Shaping a minibinder against a winged helix domain

A surface that mixes greasy side chains with exposed polar groups poses a chemical problem: a binder has to cover the nonpolar parts without leaving the polar ones buried and unpaired. The target here, a winged helix DNA-binding domain-containing protein from Pseudomonadota, offers such a surface, and the binder is a helical protein of 71 residues. All structures and outcomes are computed, so each change in binding is a prediction rather than a measurement.

Target sequence: MNLHFDEMISAPCRLGILATLVPGIPVSFTEMKTATSLSDGNLHVQTRKLADVGYIRIDKVKRGRRSVTEFQITELGLDRLKLYVMKLKQVLDGATGETRPAGGSRPRDDSAVWA

Starting binder sequence: SDELKLEAIKAFAIIFVNAARYRGPGPEFFSEENREEMIKLASELLGIDDERLLNEIVDVGIEVFEEMEAQ

This is the structural model for those sequences.
């Protein structure tokens, strides 16, 4: 099994951003700052990196009198994140040898965020 | 290896904390008093039902949350 991890996702800052976006609903810049605790500059840099590889979309939308920046995960971003999560689970199955029932015994078709 | 396992647990903890902070009950949630509720939410968010692993994820998740609050 090739356990190569997507480095655009594995960075803690970017992983946190993607995790916040998983429901697929747009998240504003201010909301993302609160969820991730990233500084304005760091959040700007990290979201630009994710957008450049097509994992998120960055939009400026009008909300009343204000123009707000919003983030949304793309289909590609979600697919890559799911793959990353699957590889993390494989690490834990292979590393311990005891995690046989990881995800296998629970019905997670539509009920869990990722499973 | 043990290093790779620890990295995976840290990654799961980061996912859990960020998702729960945005959509969860609030900052008081990430404390020992709420361990059982954190385990339940982490299990739902991550699709993991191994209780030992969930406790490790929650342990690291409390540390991740505290670090984020210190920023």
């Amino acid at each position: 099994m090739n356990l190569h991890f997507d480095e655009m996702i594995s960075a803690p800052c970017r992983l946190g951003i993607l995790a916040t976006l998983v429901p697929g609903i747009p998240v504003s810049f201010t909301e993302m700052k609160t969820a991730t605790s990233l500084s304005d500059g760091n959040l700007h840099v990290q979201t630009r990196k994710l957008a450049d590889v097509g994992y998120i979309r960055i939009d400026k939308v009008k909300r009343g009198r204000r123009s707000v920046t919003e983030f949304q995960i793309t289909e590609l971003g979600l697919d890559r994140l799911k793959l990353y999560v699957m590889k993390l689970k494989q690490v834990l199955d292979g590393a311990t040898g005891e995690t046989r029932p990881a995800g296998g015994s629970r019905p997670r078709d539509d009920s869990a965020v990722w499973a | 290896s043990d290093e790779l396992k620890l990295e995976a647990i840290k990654a799961f903890a980061i996912i859990f904390v960020n998702a729960a902070r945005y959509r969860g009950p609030g900052p008081e949630f990430f404390s020992e008093e709420n361990r059982e509720e954190m385990i339940k939410l982490a299990s739902e968010l991550l699709g993991i039902d191994d209780e030992r692993l969930l406790n490790e994820i929650v342990d690291v998740g409390i540390e991740v949350f505290e670090e984020m609050e210190a920023q």

The binder's first helix lies across the site. Its L4, A8, A11 and F12 cover a patch formed by target Y84, L88, V91 and L92, while its I14, I15 and N18 meet target P12, L15, G16 and A19. Further along, binder R21 and Y22 reach a more polar edge around target E31, T34 and S37. Replacements are always in the binder, and each design is built from and compared with the best design so far, initially the starting one.

The first design changes R to H at position 21 and Y to R at 22 in the first helix, with E to R at 44 and L to K at 46 in the second. It comes out far behind in the prediction. R21 donates hydrogen bonds to target S37 and the T34 backbone, whereas the shorter histidine bonds to the A35 backbone instead. R22 forms a salt bridge with target E31 but gives up the tyrosine's contact with V27, and position 46 trades its backbone bond to target K89 for one to V113. The new polar pairings apparently do not repay the losses.

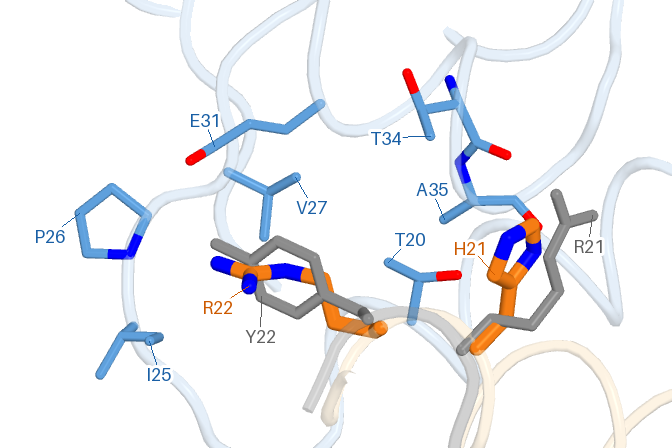
Y to R at 22 and R to H at 21 near target V27, E31, T34 and A35, with old side chains gray, new ones orange and target residues blue. Dashes in these pictures mark polar contacts in a single prediction; the text goes by what most predictions agree on, which may be fewer bonds.

Next come A to L at position 19, R to Q at 21 and D to H at loop position 50, and the prediction puts the design far behind. It cannot be placed reliably on the target, so its contacts are unknown. Glutamine lacks arginine's reach and charge, which may matter beside target T34 and S37.

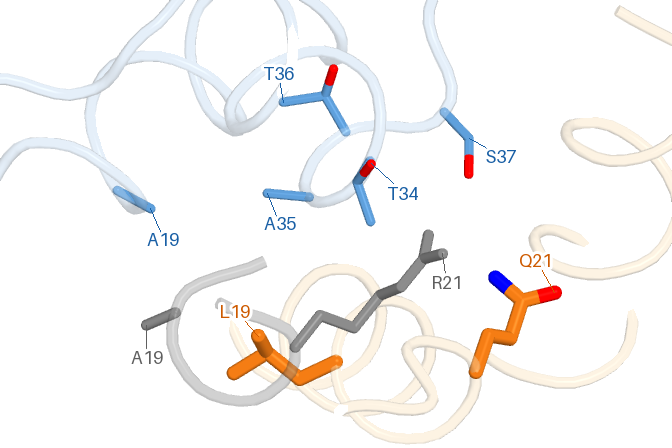
R to Q at 21 and A to L at 19, overlaid on the earlier pose near target A19, T34 and S37.

With S to W at position 43 in the second helix, R to F at 52 in the third and Q to E at the terminal position 71, the design falls far behind in the prediction. None of the new side chains holds a target contact, and the old ones at most graze E98 and S37. Binder A11 slips off target Y84, but the contacts hardly explain so large a drop.

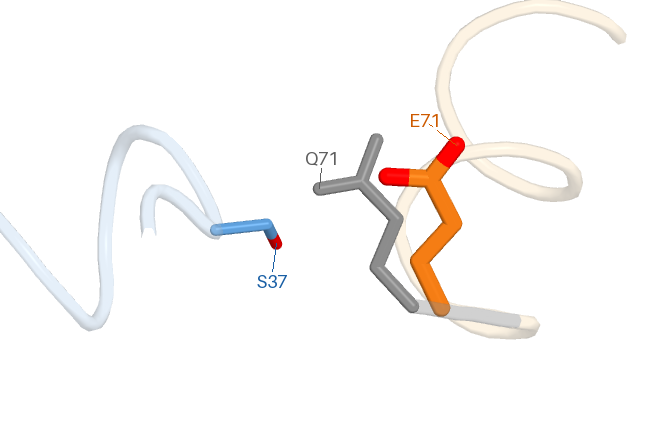
Q to E at 71 beside target S37.

Replacing A to V at position 11, I to K at 15, Y to F at 22 and D to E at loop position 49 leaves the design far behind in the prediction. No dependable pose emerges. Binder I15 normally lies against target L15, A19 and W114, so lysine would bring a charge into greasy surroundings, a plausible cause among several.

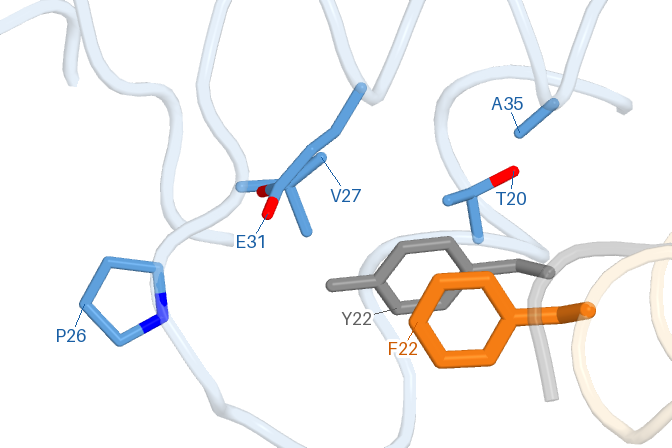
Y to F at 22 near target T20, V27 and E31.

A design with F to D at position 12, I to L at 15 and L to W at 45 also lands far behind in the prediction, and its placement is uncertain. Binder F12 covers target L88, K89 and L92. Aspartate is short and costly to strip of water, so it probably suits the leucines poorly despite the nearby lysine.

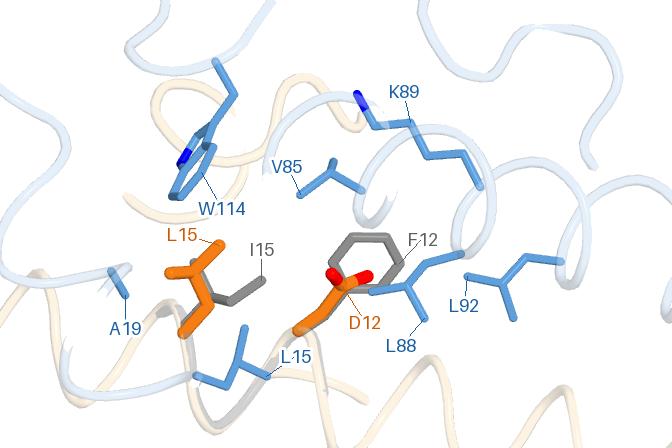
I to L at 15 and F to D at 12, overlaid on the earlier pose near target L15, L88 and L92.

The combination of F to L at position 12, I to L at 14 and L to I at 45 comes out behind in the prediction. Binder L12 keeps target L88 but no longer reaches K89 or L92, and L14 retains target P12 and L15. In the second helix, I45 loses target V113 and only brushes W114. Thinner packing may be the cost, though no single replacement can be blamed.

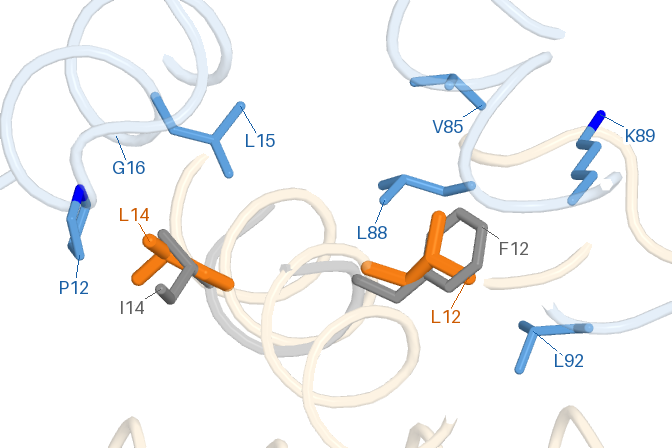
F to L at 12 and I to L at 14 near target P12, L15, L88 and L92.

Another design takes A to G at position 11, A to L at 19, Y to K at 22 and Q to R at 71, and it trails in the prediction. Glycine leaves only faint contact with target Y84 and L88 and tends to loosen a helix. K22 and R71 bond to the backbones of target T20 and T36, but the tyrosine's contacts with V27 and E31 disappear, as does binder L4's with V91.

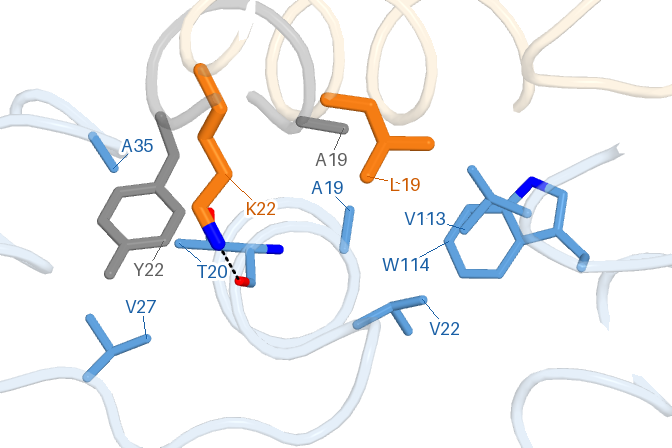
Y to K at 22 and A to L at 19 near target A19, T20 and V27.

When I to Y at position 9 joins I to F at 14 and D to T at 50, the predicted result is far behind. The rings add contact, Y9 with target L92 and F14 with G16. Elsewhere, however, binder R21 loses its bond to target T34 and binder L46 its bond to K89. Extra bulk in the first helix may disturb how the rest of the binder sits.

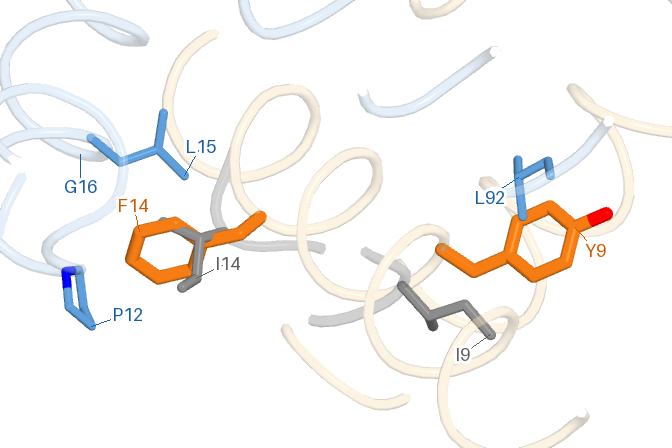
I to F at 14 and I to Y at 9 near target P12, G16 and L92.

The replacements I to K at positions 14 and 15, R to L at 21 and L to F at 53 in the third helix put the design far behind in the prediction. Its pose is too uncertain to read. The chemistry looks inverted: charges now face the greasy target P12 and L15, while a leucine side chain cannot bond to T34 or S37.

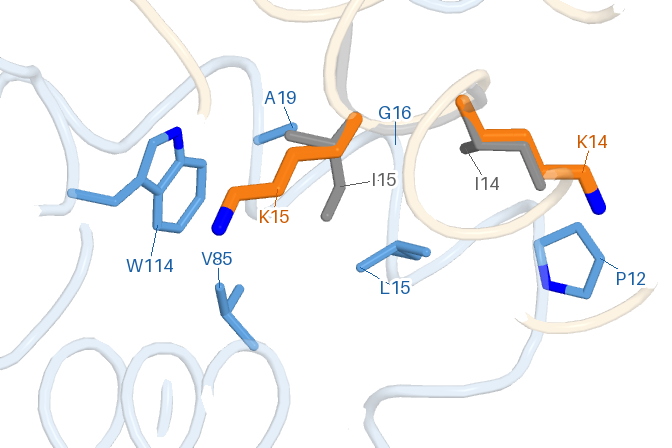
I to K at 14 and 15, overlaid on the earlier pose near target P12, L15 and A19.

Changing L to E at position 4, A to H at 11, N to V at 18 and L to I at 45 gives a design that comes out behind in the prediction. Binder H11 hydrogen-bonds to target Y84, and V18 extends the asparagine's contact with target G16 to A19 and A35. Against that, E4 nearly lets go of target V91 and I45 weakens the contact with V113. In a mixed design, losses may mask a useful replacement.

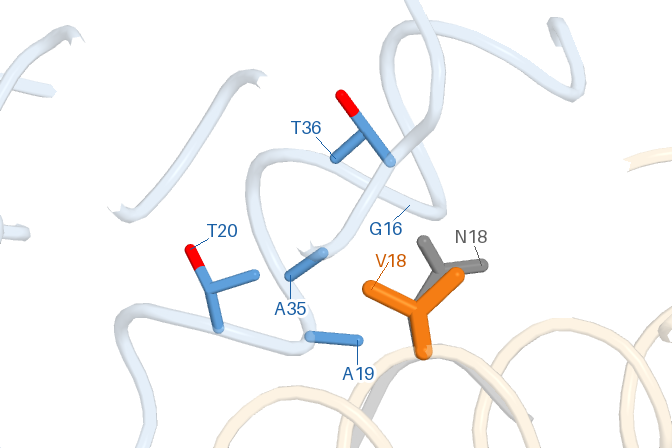
N to V at 18 near target G16, A19 and A35.

S to N at position 1, I to L at 9 and A to L at 19 together fall behind in the prediction. The terminal residue stays clear of the target, while binder L9 and L19 settle more firmly against target L92 and A19. The contacts do not explain the result, a reminder that touching more surface need not help.

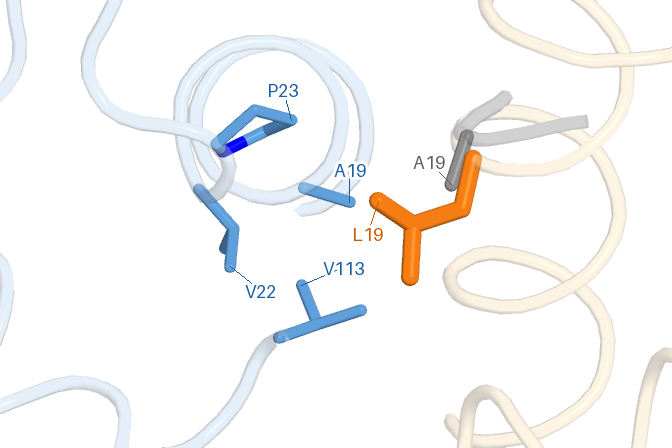
A to L at 19 near target A19, V22 and V113.

The next design carries I to K at position 14, N to F at 18, L to F at 45 and M to A at 68, and finishes far behind in the prediction. The whole binder shifts. K14 only skims target P12 and L15, A68 in the third helix withdraws from T36 and S37, and R21 loses its bond to T34. F18 reaches target A19 and T36, but its ring may be too bulky opposite G16.

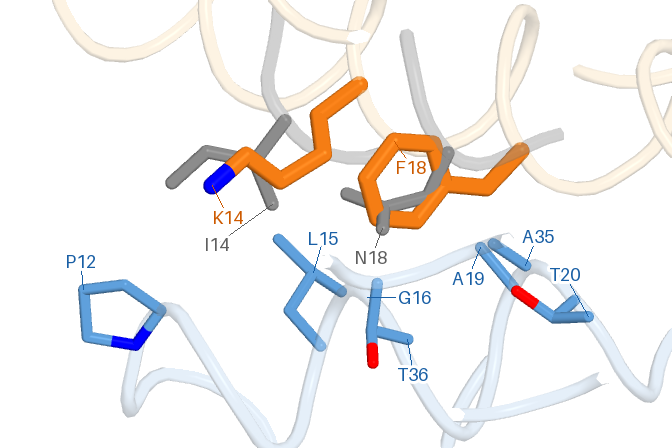
N to F at 18 and I to K at 14 near target P12, G16 and T36.

L to M at position 4, K to R at 5 and N to D at 18 send the design far behind in the prediction. Binder M4 still meets target V91, while R5 moves from target L92 to A95. D18 keeps the contact with target G16, but places a charge against a residue with no side chain to pair with it, which may be the larger penalty.

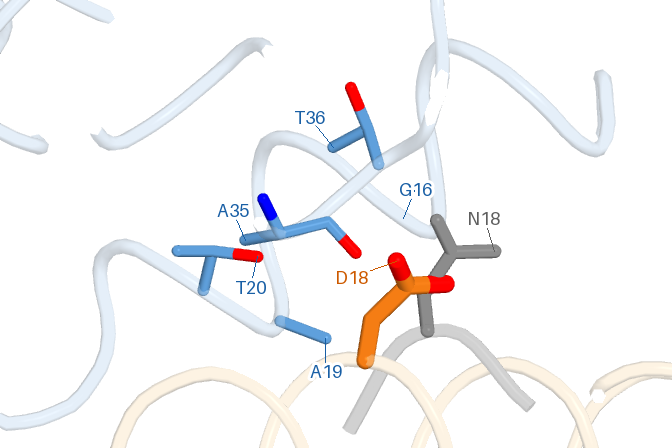
N to D at 18 near target G16, A19 and T20.

With A to L at position 11, E to N at 44 and L to F at 45, the prediction is again far behind and yields no trustworthy pose. A branched side chain may crowd the space that alanine occupies by target Y84 and L88, although the second-helix replacements near V113 could equally be responsible.

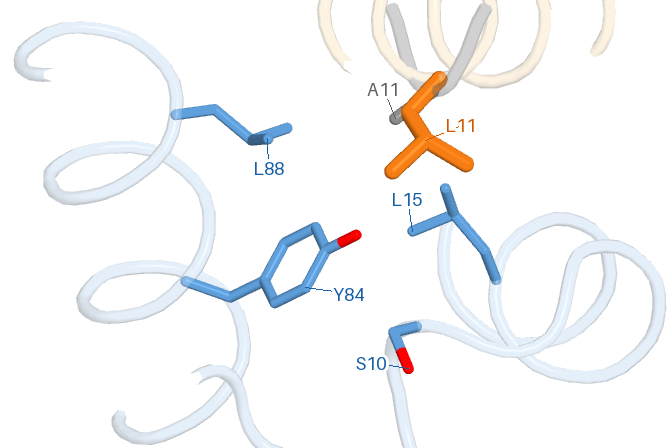
A to L at 11 near target L15, Y84 and L88.

A to K at position 11, N to V at 18 and A to S at 19 come out ahead in the prediction. The lysine's unbranched chain lies along target L15 and L88, and its amino group bonds to the S10 backbone, so its greasy and charged parts each find a partner. V18 adds nonpolar contact with target A35 beside G16, and S19, like alanine, just grazes target A19. Binder R21 gains a bond to the A35 backbone, though I15, Y22 and M68 each shed some contact. Credit cannot be divided, and all three replacements carry forward into the new best design so far.

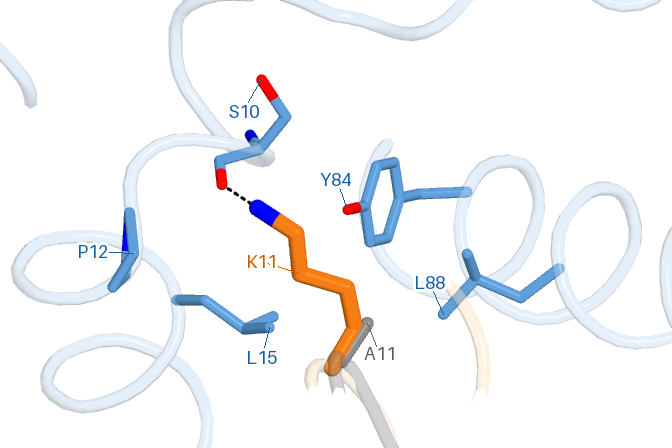
A to K at 11 near target S10, L15 and L88.

On that background, E to D at position 7 and F to L at 12 accompany two loop replacements, P to Y at 25 and G to E at 47. The prediction places this design ahead. D7 and Y25 hold no target contact, and L12 again keeps only target L88, which binder A8 now also touches. The backbone of E47 bonds to target K89, and binder I48 closes against that lysine. Replacing a flexible glycine may steady the loop, but the design does not isolate this effect. All four replacements are kept in the best design so far.

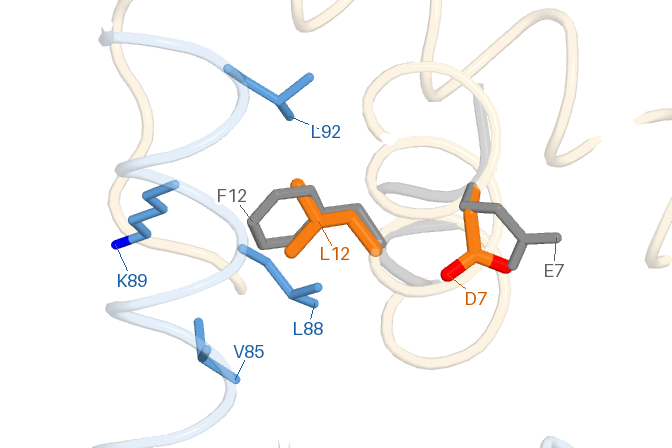
F to L at 12 and E to D at 7 near target L88, K89 and L92.

L to H at position 4, I to L at 14, R to Y at 21 and M to N at 68 drop the design far behind in the prediction, with no clear placement on the target. Tyrosine is unlikely to reproduce the arginine's bonds to target T34, A35 and S37, while histidine and asparagine put polar groups where nonpolar chains meet target V91 and S37.

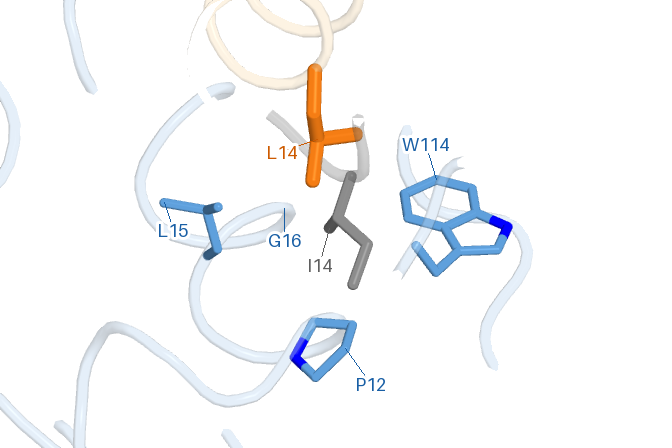
I to L at 14 near target P12, L15 and G16.

A design with L to I at position 4, I to P at 9 and M to Y at 68 comes out behind in the prediction. Y68 preserves the backbone bond to target S37 and adds contact with T36. However, I4 leaves target V91, and binder K5 and A8 lose L92 and V91 respectively. Proline still touches L92, but it lacks the amide hydrogen a helix needs and may distort this end.

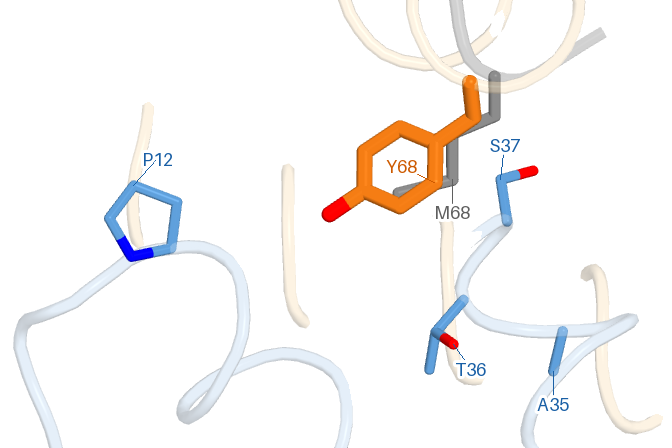
M to Y at 68 near target T36 and S37.

The best design overall therefore carries D7, K11, L12, V18, S19, Y25 and E47. It comes out far ahead of the start in the prediction, with a confidently modelled interface.

Final binder sequence: SDELKLDAIKKLAIIFVVSARYRGYGPEFFSEENREEMIKLASELLEIDDERLLNEIVDVGIEVFEEMEAQ

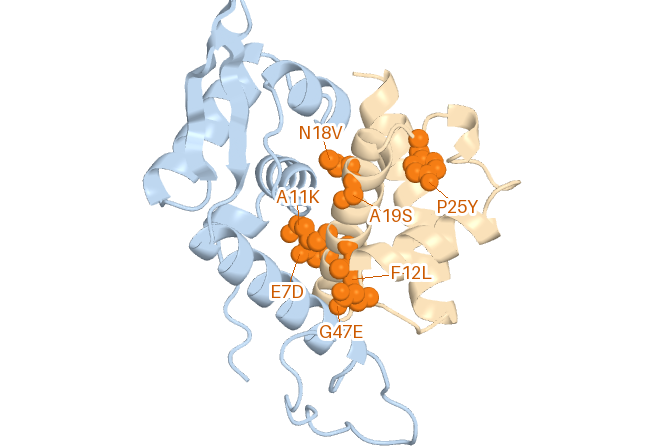
The final complex, with the target pale blue, the binder pale orange and side chains that differ from the start as orange spheres.

For this target, the predictions favor an unbroken first helix with a closely fitting nonpolar face. Binder L4, A8, I9 and L12 cover target L88, V91 and L92, isoleucines at 14 and 15 meet the P12 and L15 patch, and a compact valine at 18 faces G16 and A35. Polar groups are favored where they have partners: K11 reaching the target S10 backbone, R21 bonding to T34, A35 and S37, and the backbone at 46 and 47 holding K89. Y22 lies over target V27 and E31, and M68 supports the edge at S37.

The predictions argue against charges at binder positions 12, 14, 15 and 18, rings at 14 or 18, leucine at 19, proline at 9, and giving up L4, R21 or Y22. Because every design combines replacements, these preferences remain inferences: V18 and L12 each appear both in a design predicted to fall behind and in one predicted to come out ahead.